Client: What surface does the nanobody cover on this target, UPF0102 protein ENV98_00765 from Bacteria candidate phyla?

The target sequence is MDPRNLGRLGERVAEKFLKKKGYQILSRNFKRKWGELDLVGKKKGKIIFFEVKTSLEKEGFSPENKINRKKKSQLCKISRLYLSENKFPTETPSQIDIIAITISPNHRIRIRHYQNALEDNYY

The starting nanobody is EVQLVESGGGLVQPGGSLRLSCVGSGRTSDFLAMGWYRQAPGQEPEFLARIFDALFEEYADSVKGRFTISRDLAKSTVYLQMDYLKPEDTAVYYCNANTLFSSESAWGQGTQVTVSS

Consultant: The site spans a helical stretch near the N-terminus and strand residues toward the C-terminus, mixing hydrophobic side chains with lysines and arginines. The starting nanobody has no reliable placement on it. All structures and binding effects discussed here come from computation rather than measurement. Residues are numbered sequentially along each chain, not by an antibody scheme.

Client: What does Ala33→Leu in the binder's CDR1 do?

Consultant: It is predicted to impair binding. Leucine adds hydrophobic bulk, but neither version docks convincingly, so no contacts explain the difference. Ala33 stays.

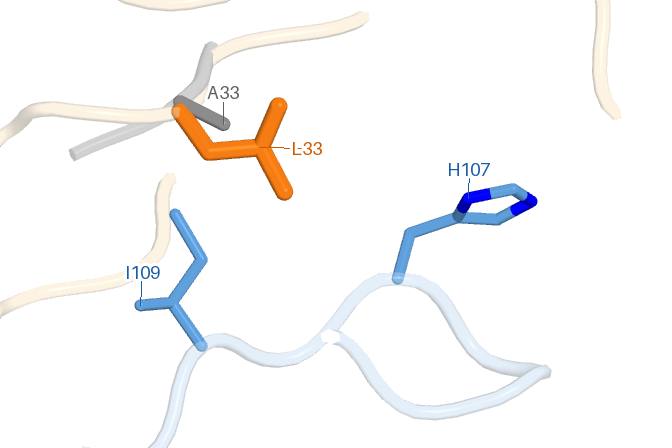
Ala33→Leu is shown near target His107 and Ile109, with the old binder laid onto the new pose, the old side chain gray, the new one orange and target residues blue. The close-ups each come from a single predicted structure, whose polar contacts are dashed; a bond that most other predictions lack is treated as absent in the text.

Client: And Leu55→Val in CDR2?

Consultant: This mutant is a poorer predicted binder than the start. Valine is shorter and branches nearer the backbone, but with both placements uncertain, the cause is unclear. Leu55 stays.

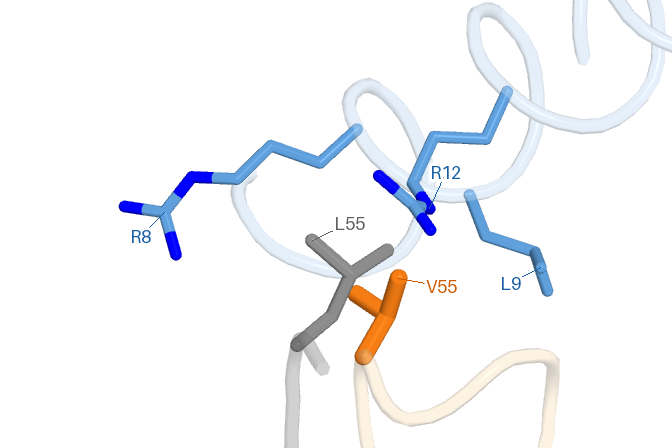
Leu55→Val is shown with target Arg8, Leu9 and Arg12.

Client: What about Ser29→Trp in CDR1?

Consultant: Predicted affinity rises, and this mutant becomes the current lead. Where the serine version has no settled position, Trp29 rests against target Lys20. A broad indole ring can cover the hydrocarbon part of a lysine, which may help seat the loop.

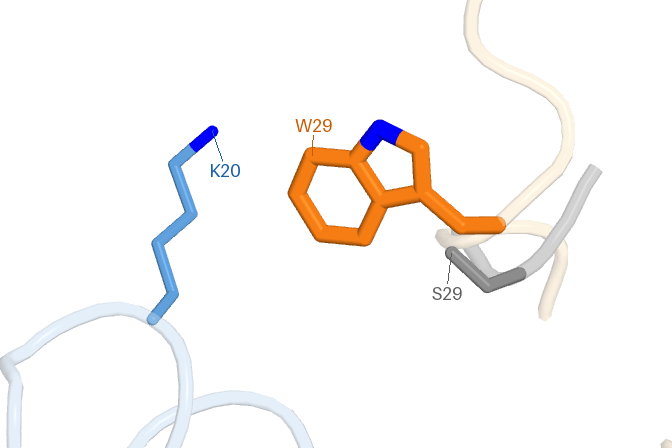
Ser29→Trp is shown with target Lys20.

Client: How does Asn98→Gln in CDR3 fare on that background?

Consultant: It is expected to help, and it joins Trp29 in the current lead. Asn98 only grazes target Asn106 and His107, whereas Gln98 lies against His107. The extra methylene probably gives the same amide chemistry a more useful reach.

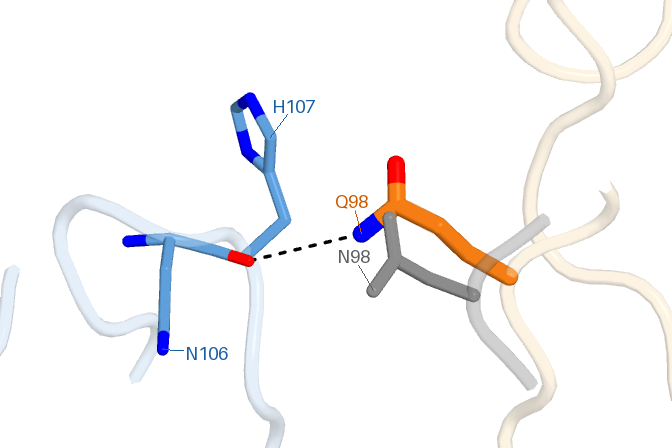
Asn98→Gln is shown with target Asn106 and His107.

Client: What happens with Phe56→Ile in CDR2?

Consultant: Predicted affinity falls sharply. In the current lead, Phe56 nestles against target Met1, Asn5 and Leu9, while the mutant has no dependable placement. Isoleucine is hydrophobic too, so the ring's size or flat shape seems to matter. Phe56 is kept.

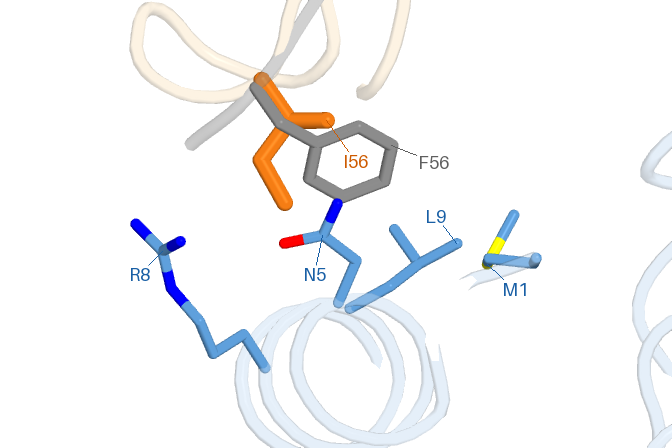
Phe56→Ile is laid onto the earlier design's pose, beside target Met1, Asn5, Arg8 and Leu9.

Client: And Glu58→Gln, in the same loop?

Consultant: It is expected to hurt badly. Glu58 forms a hydrogen bond with target His107, and with glutamine the binding mode becomes uncertain. The side chains are similar in shape, which suggests that the charged carboxylate is a better partner for this histidine than a neutral amide. Glu58 remains.

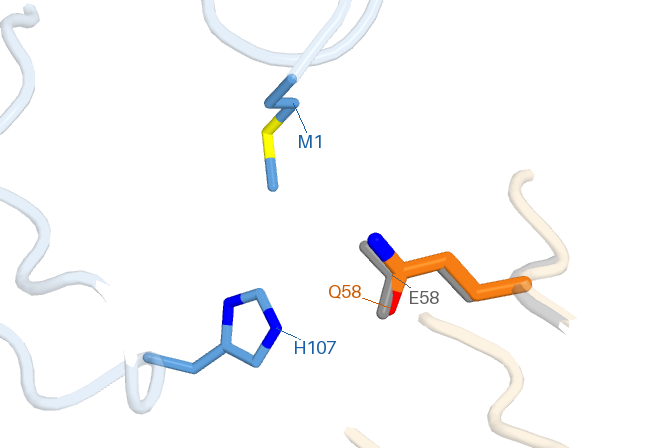
Glu58→Gln is laid onto the earlier design's pose, beside target Met1 and His107.

Client: What follows from Phe52→Gly, also in CDR2?

Consultant: The mutant is a far poorer predicted binder. Phe52 sits against target Leu9 and His107, linking the helix and strand sides of the site, and no clear docking survives its removal. Glycine probably leaves a gap and may also loosen the loop. The current lead is unchanged.

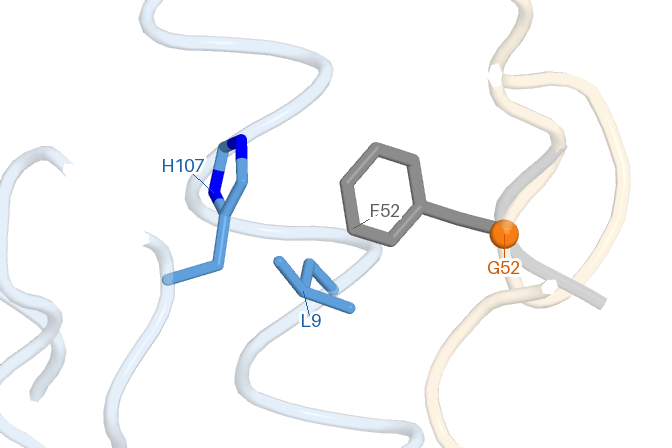
Phe52→Gly is laid onto the earlier design's pose, beside target Leu9 and His107.

Client: How about its neighbour, Asp53→Trp?

Consultant: That is predicted to impair binding severely. Asp53 lies against target Arg12 and makes a salt bridge with it, while the mutant cannot be placed reliably. Lost charge, added bulk or both could be responsible. Asp53 stays.

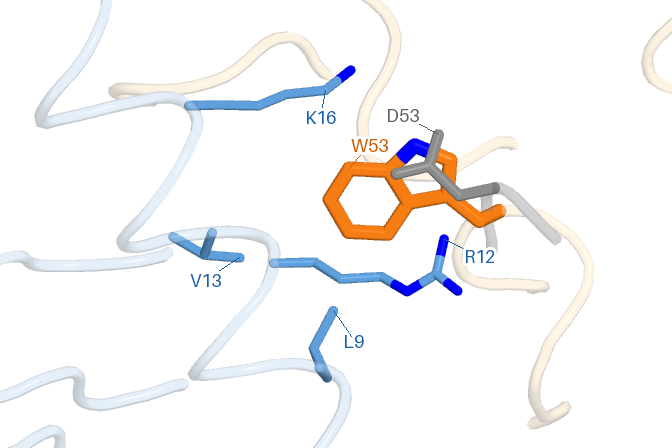
Asp53→Trp is shown with target Leu9, Arg12, Val13 and Lys16.

Client: Back in CDR1, what does Phe31→Tyr do?

Consultant: Predicted affinity falls steeply, so the substitution is dropped. Phe31 only brushes target Lys16, yet adding a hydroxyl leaves the nanobody without a convincing position. So light a contact does not explain so large an effect.

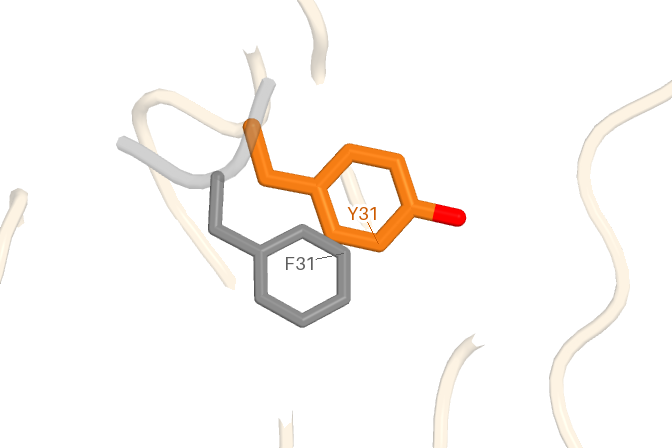
Phe31→Tyr is shown with no target residue close enough to draw.

Client: And Phe101→Tyr in CDR3?

Consultant: It is expected to hurt greatly. Phe101 presses against target Lys16, Phe17 and Lys20, whereas the mutant's placement is unresolved. An aromatic ring and lysine stems offer a largely nonpolar surface, where a hydroxyl may be crowded or lack a partner. Phe101 is retained.

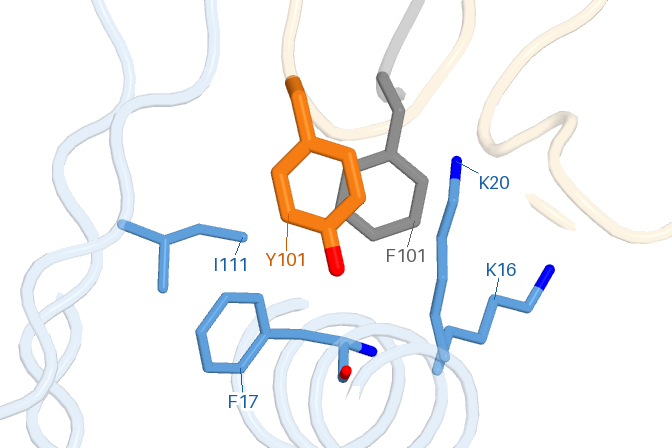
Phe101→Tyr is shown with target Lys16, Phe17, Lys20 and Ile111.

Client: What about Phe56→Asn in CDR2?

Consultant: This is a much poorer predicted binder than the current lead, and it is discarded. The ring's fit against target Met1, Asn5 and Leu9 gives way to uncertain docking. A small polar amide and the nonpolar isoleucine both fall short here, suggesting that the patch favors a broad aromatic surface.

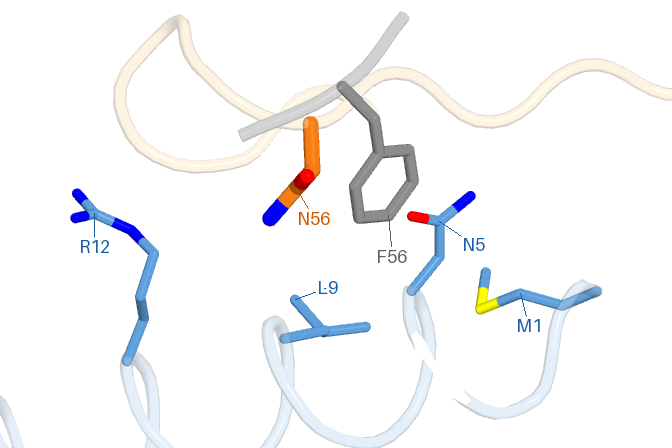
Phe56→Asn is shown with target Met1, Asn5, Leu9 and Arg12.

Client: How does Asp53→Asn compare with the current lead?

Consultant: Predicted affinity falls a long way. Asparagine keeps roughly the size of aspartate but cannot form its salt bridge with target Arg12, and no trustworthy placement emerges. Taken with the tryptophan mutant, this points to the negative charge as the important feature. Asp53 stays.

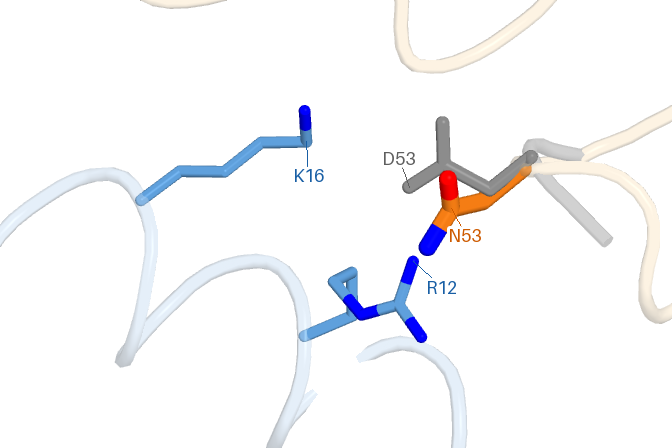
Asp53→Asn is laid onto the earlier design's pose, beside target Arg12 and Lys16.

Client: What if Phe56→Met and Glu58→Gln are made together in CDR2?

Consultant: The pair is predicted to impair binding greatly, and neither is kept. The current lead has Phe56 against target Met1, Asn5 and Leu9, and Glu58 hydrogen-bonded to target His107; the mutant has no clear binding mode. Since Glu58→Gln is very damaging alone, this says little about methionine itself.

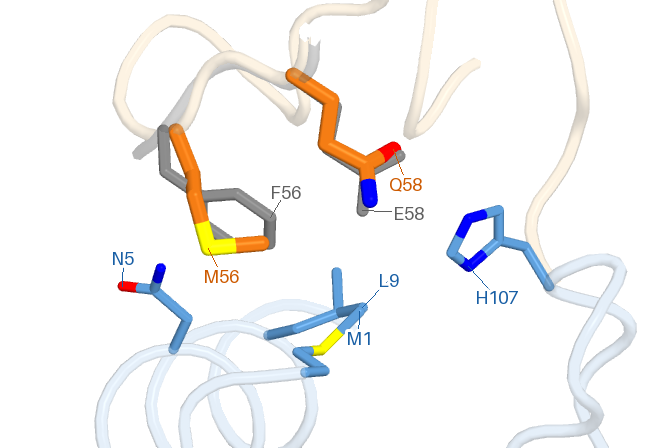
Phe56→Met and Glu58→Gln are laid onto the earlier design's pose, beside target Met1, Asn5, Leu9 and His107.

Client: What does Ser105→Asp in CDR3 do?

Consultant: Predicted affinity rises sharply, and the current lead now carries Trp29, Gln98 and Asp105. Ser105 has no consistent contact with the target, but aspartate forms a salt bridge with target Arg108.

The nanobody also shifts. Its framework Phe47 now meets target His107, and its Arg50 hydrogen-bonds to that histidine's backbone, though Arg50 also comes near the like charge of target Arg108. Meanwhile, binder Leu32, Phe56 and Leu100 lose their packing with target Leu9, Asn5 and Val13, respectively. The gain may reflect both the new charge pair and the reseating.

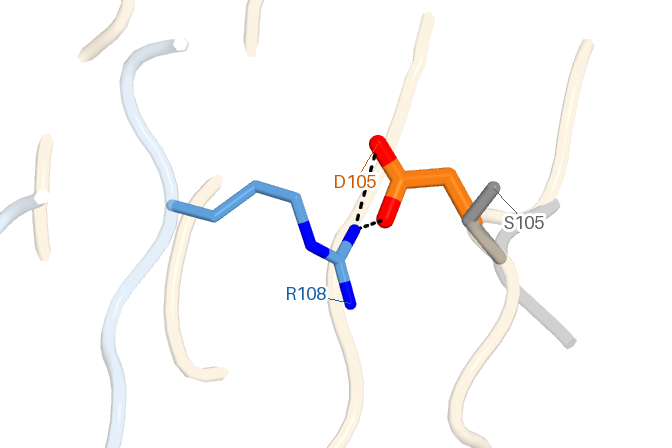
Ser105→Asp is shown with target Arg108, with the old binder laid onto the new pose.

Client: And Trp29→Ser together with Phe31→Ile in CDR1?

Consultant: Together they are predicted to improve binding, and both enter the current lead. By this stage Trp29 only skims target Lys16 and Lys20, while the restored serine makes a backbone hydrogen bond to Lys16. Binder position 31 has a backbone hydrogen bond to that lysine with either side chain.

Elsewhere, binder Phe101 gains packing with target Phe17 and Lys21, and a backbone hydrogen bond to target Arg108 passes from binder Ser103 to Ser102. Smaller CDR1 side chains may let the loops settle better after the shift, but neither substitution can be credited alone.

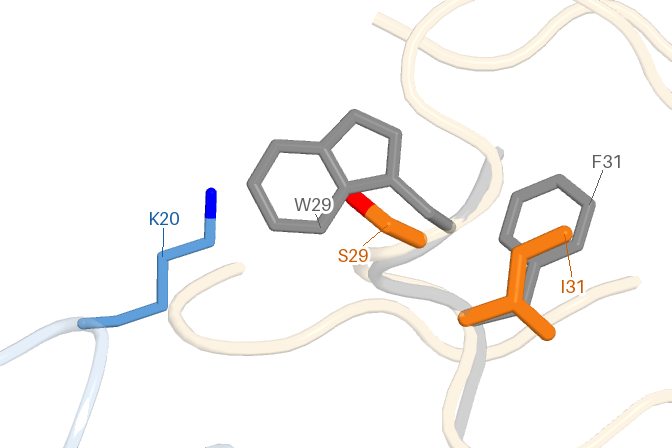
Trp29→Ser and Phe31→Ile are shown with target Lys20.

Client: What about Glu57→Pro in CDR2?

Consultant: It is expected to hurt, so Glu57 stays. Glutamate makes glancing contact with target Met1, and proline has no lasting contact. Binder Ser29 gains a hydrogen bond to target Lys20, binder Phe56 gains packing with target Asn5 and Arg8, and binder Arg50 is no longer close to target Arg108. However, binder Phe52 comes away from target Ile103 and His107. Proline's constrained backbone may reshape the loop at a cost that outweighs those gains.

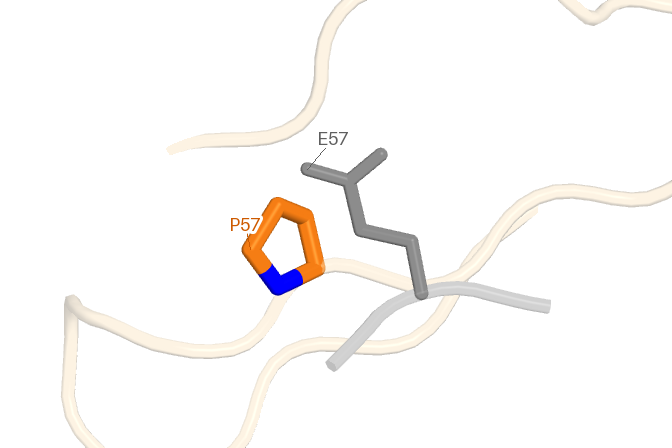
Glu57→Pro is shown with no target residue close enough to draw.

Client: How does Ser103→Tyr in CDR3 fare?

Consultant: Predicted affinity is essentially unchanged, and the current lead keeps serine. Either residue only grazes target Arg108, so the ring apparently finds nothing useful to cover. Binder Leu32 loses its packing with target Val13, without an evident net cost.

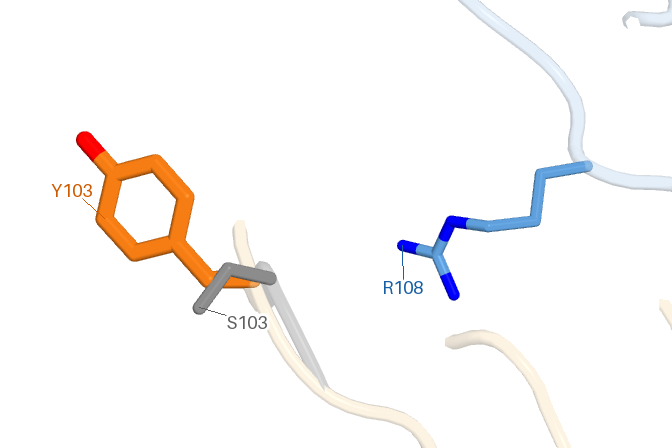
Ser103→Tyr is shown with target Arg108.

Client: Which design comes out best overall?

Consultant: The one carrying Phe31→Ile, Asn98→Gln and Ser105→Asp, with position 29 back to serine. It is a far better predicted binder than the start, and its interface is modelled with confidence.

Its sequence is EVQLVESGGGLVQPGGSLRLSCVGSGRTSDILAMGWYRQAPGQEPEFLARIFDALFEEYADSVKGRFTISRDLAKSTVYLQMDYLKPEDTAVYYCNAQTLFSSEDAWGQGTQVTVSS

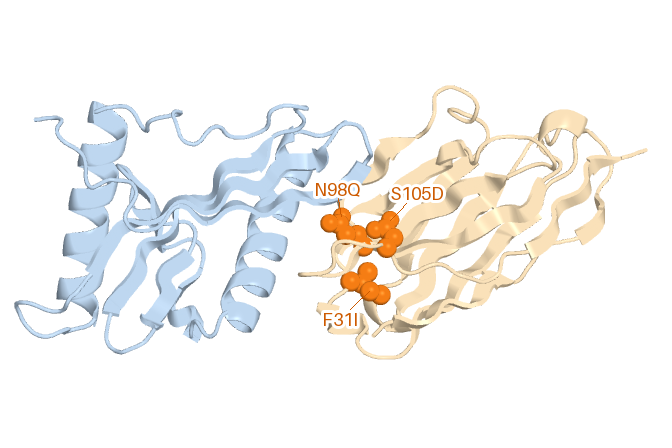
The whole final complex is shown with the target pale blue, the binder pale orange and side chains that differ from the start as orange spheres.

Client: So what does this target want from a binder?

Consultant: The predictions favor acidic side chains facing its basic ones. Binder Asp53 pairs with target Arg12, Asp105 with target Arg108, and Glu58 hydrogen-bonds to target His107. Binder Asp30 also pairs with target Lys20, though no mutant tests it.

They also favor phenylalanines on the nonpolar patches. In the best design, binder Phe52 covers target Leu9, Ile103, His107 and Ile109; Phe56 covers target Met1, Leu6, Leu56 and Ile103; and Phe101 covers target Phe17, Lys20 and Lys21. Glutamine suits binder position 98, where it reaches the backbone of target Ile109. Binder Ser29 and Ile31 hold target Lys16 through backbone hydrogen bonds and appear to need no aromatic bulk in this pose.

On the binder, the predictions argue against neutralizing Asp53 or Glu58, removing the rings at 52 or 56, placing tyrosine at 31 or 101, and placing proline at 57. Even an added hydroxyl or an amide in place of an acid can carry a large predicted cost on this surface.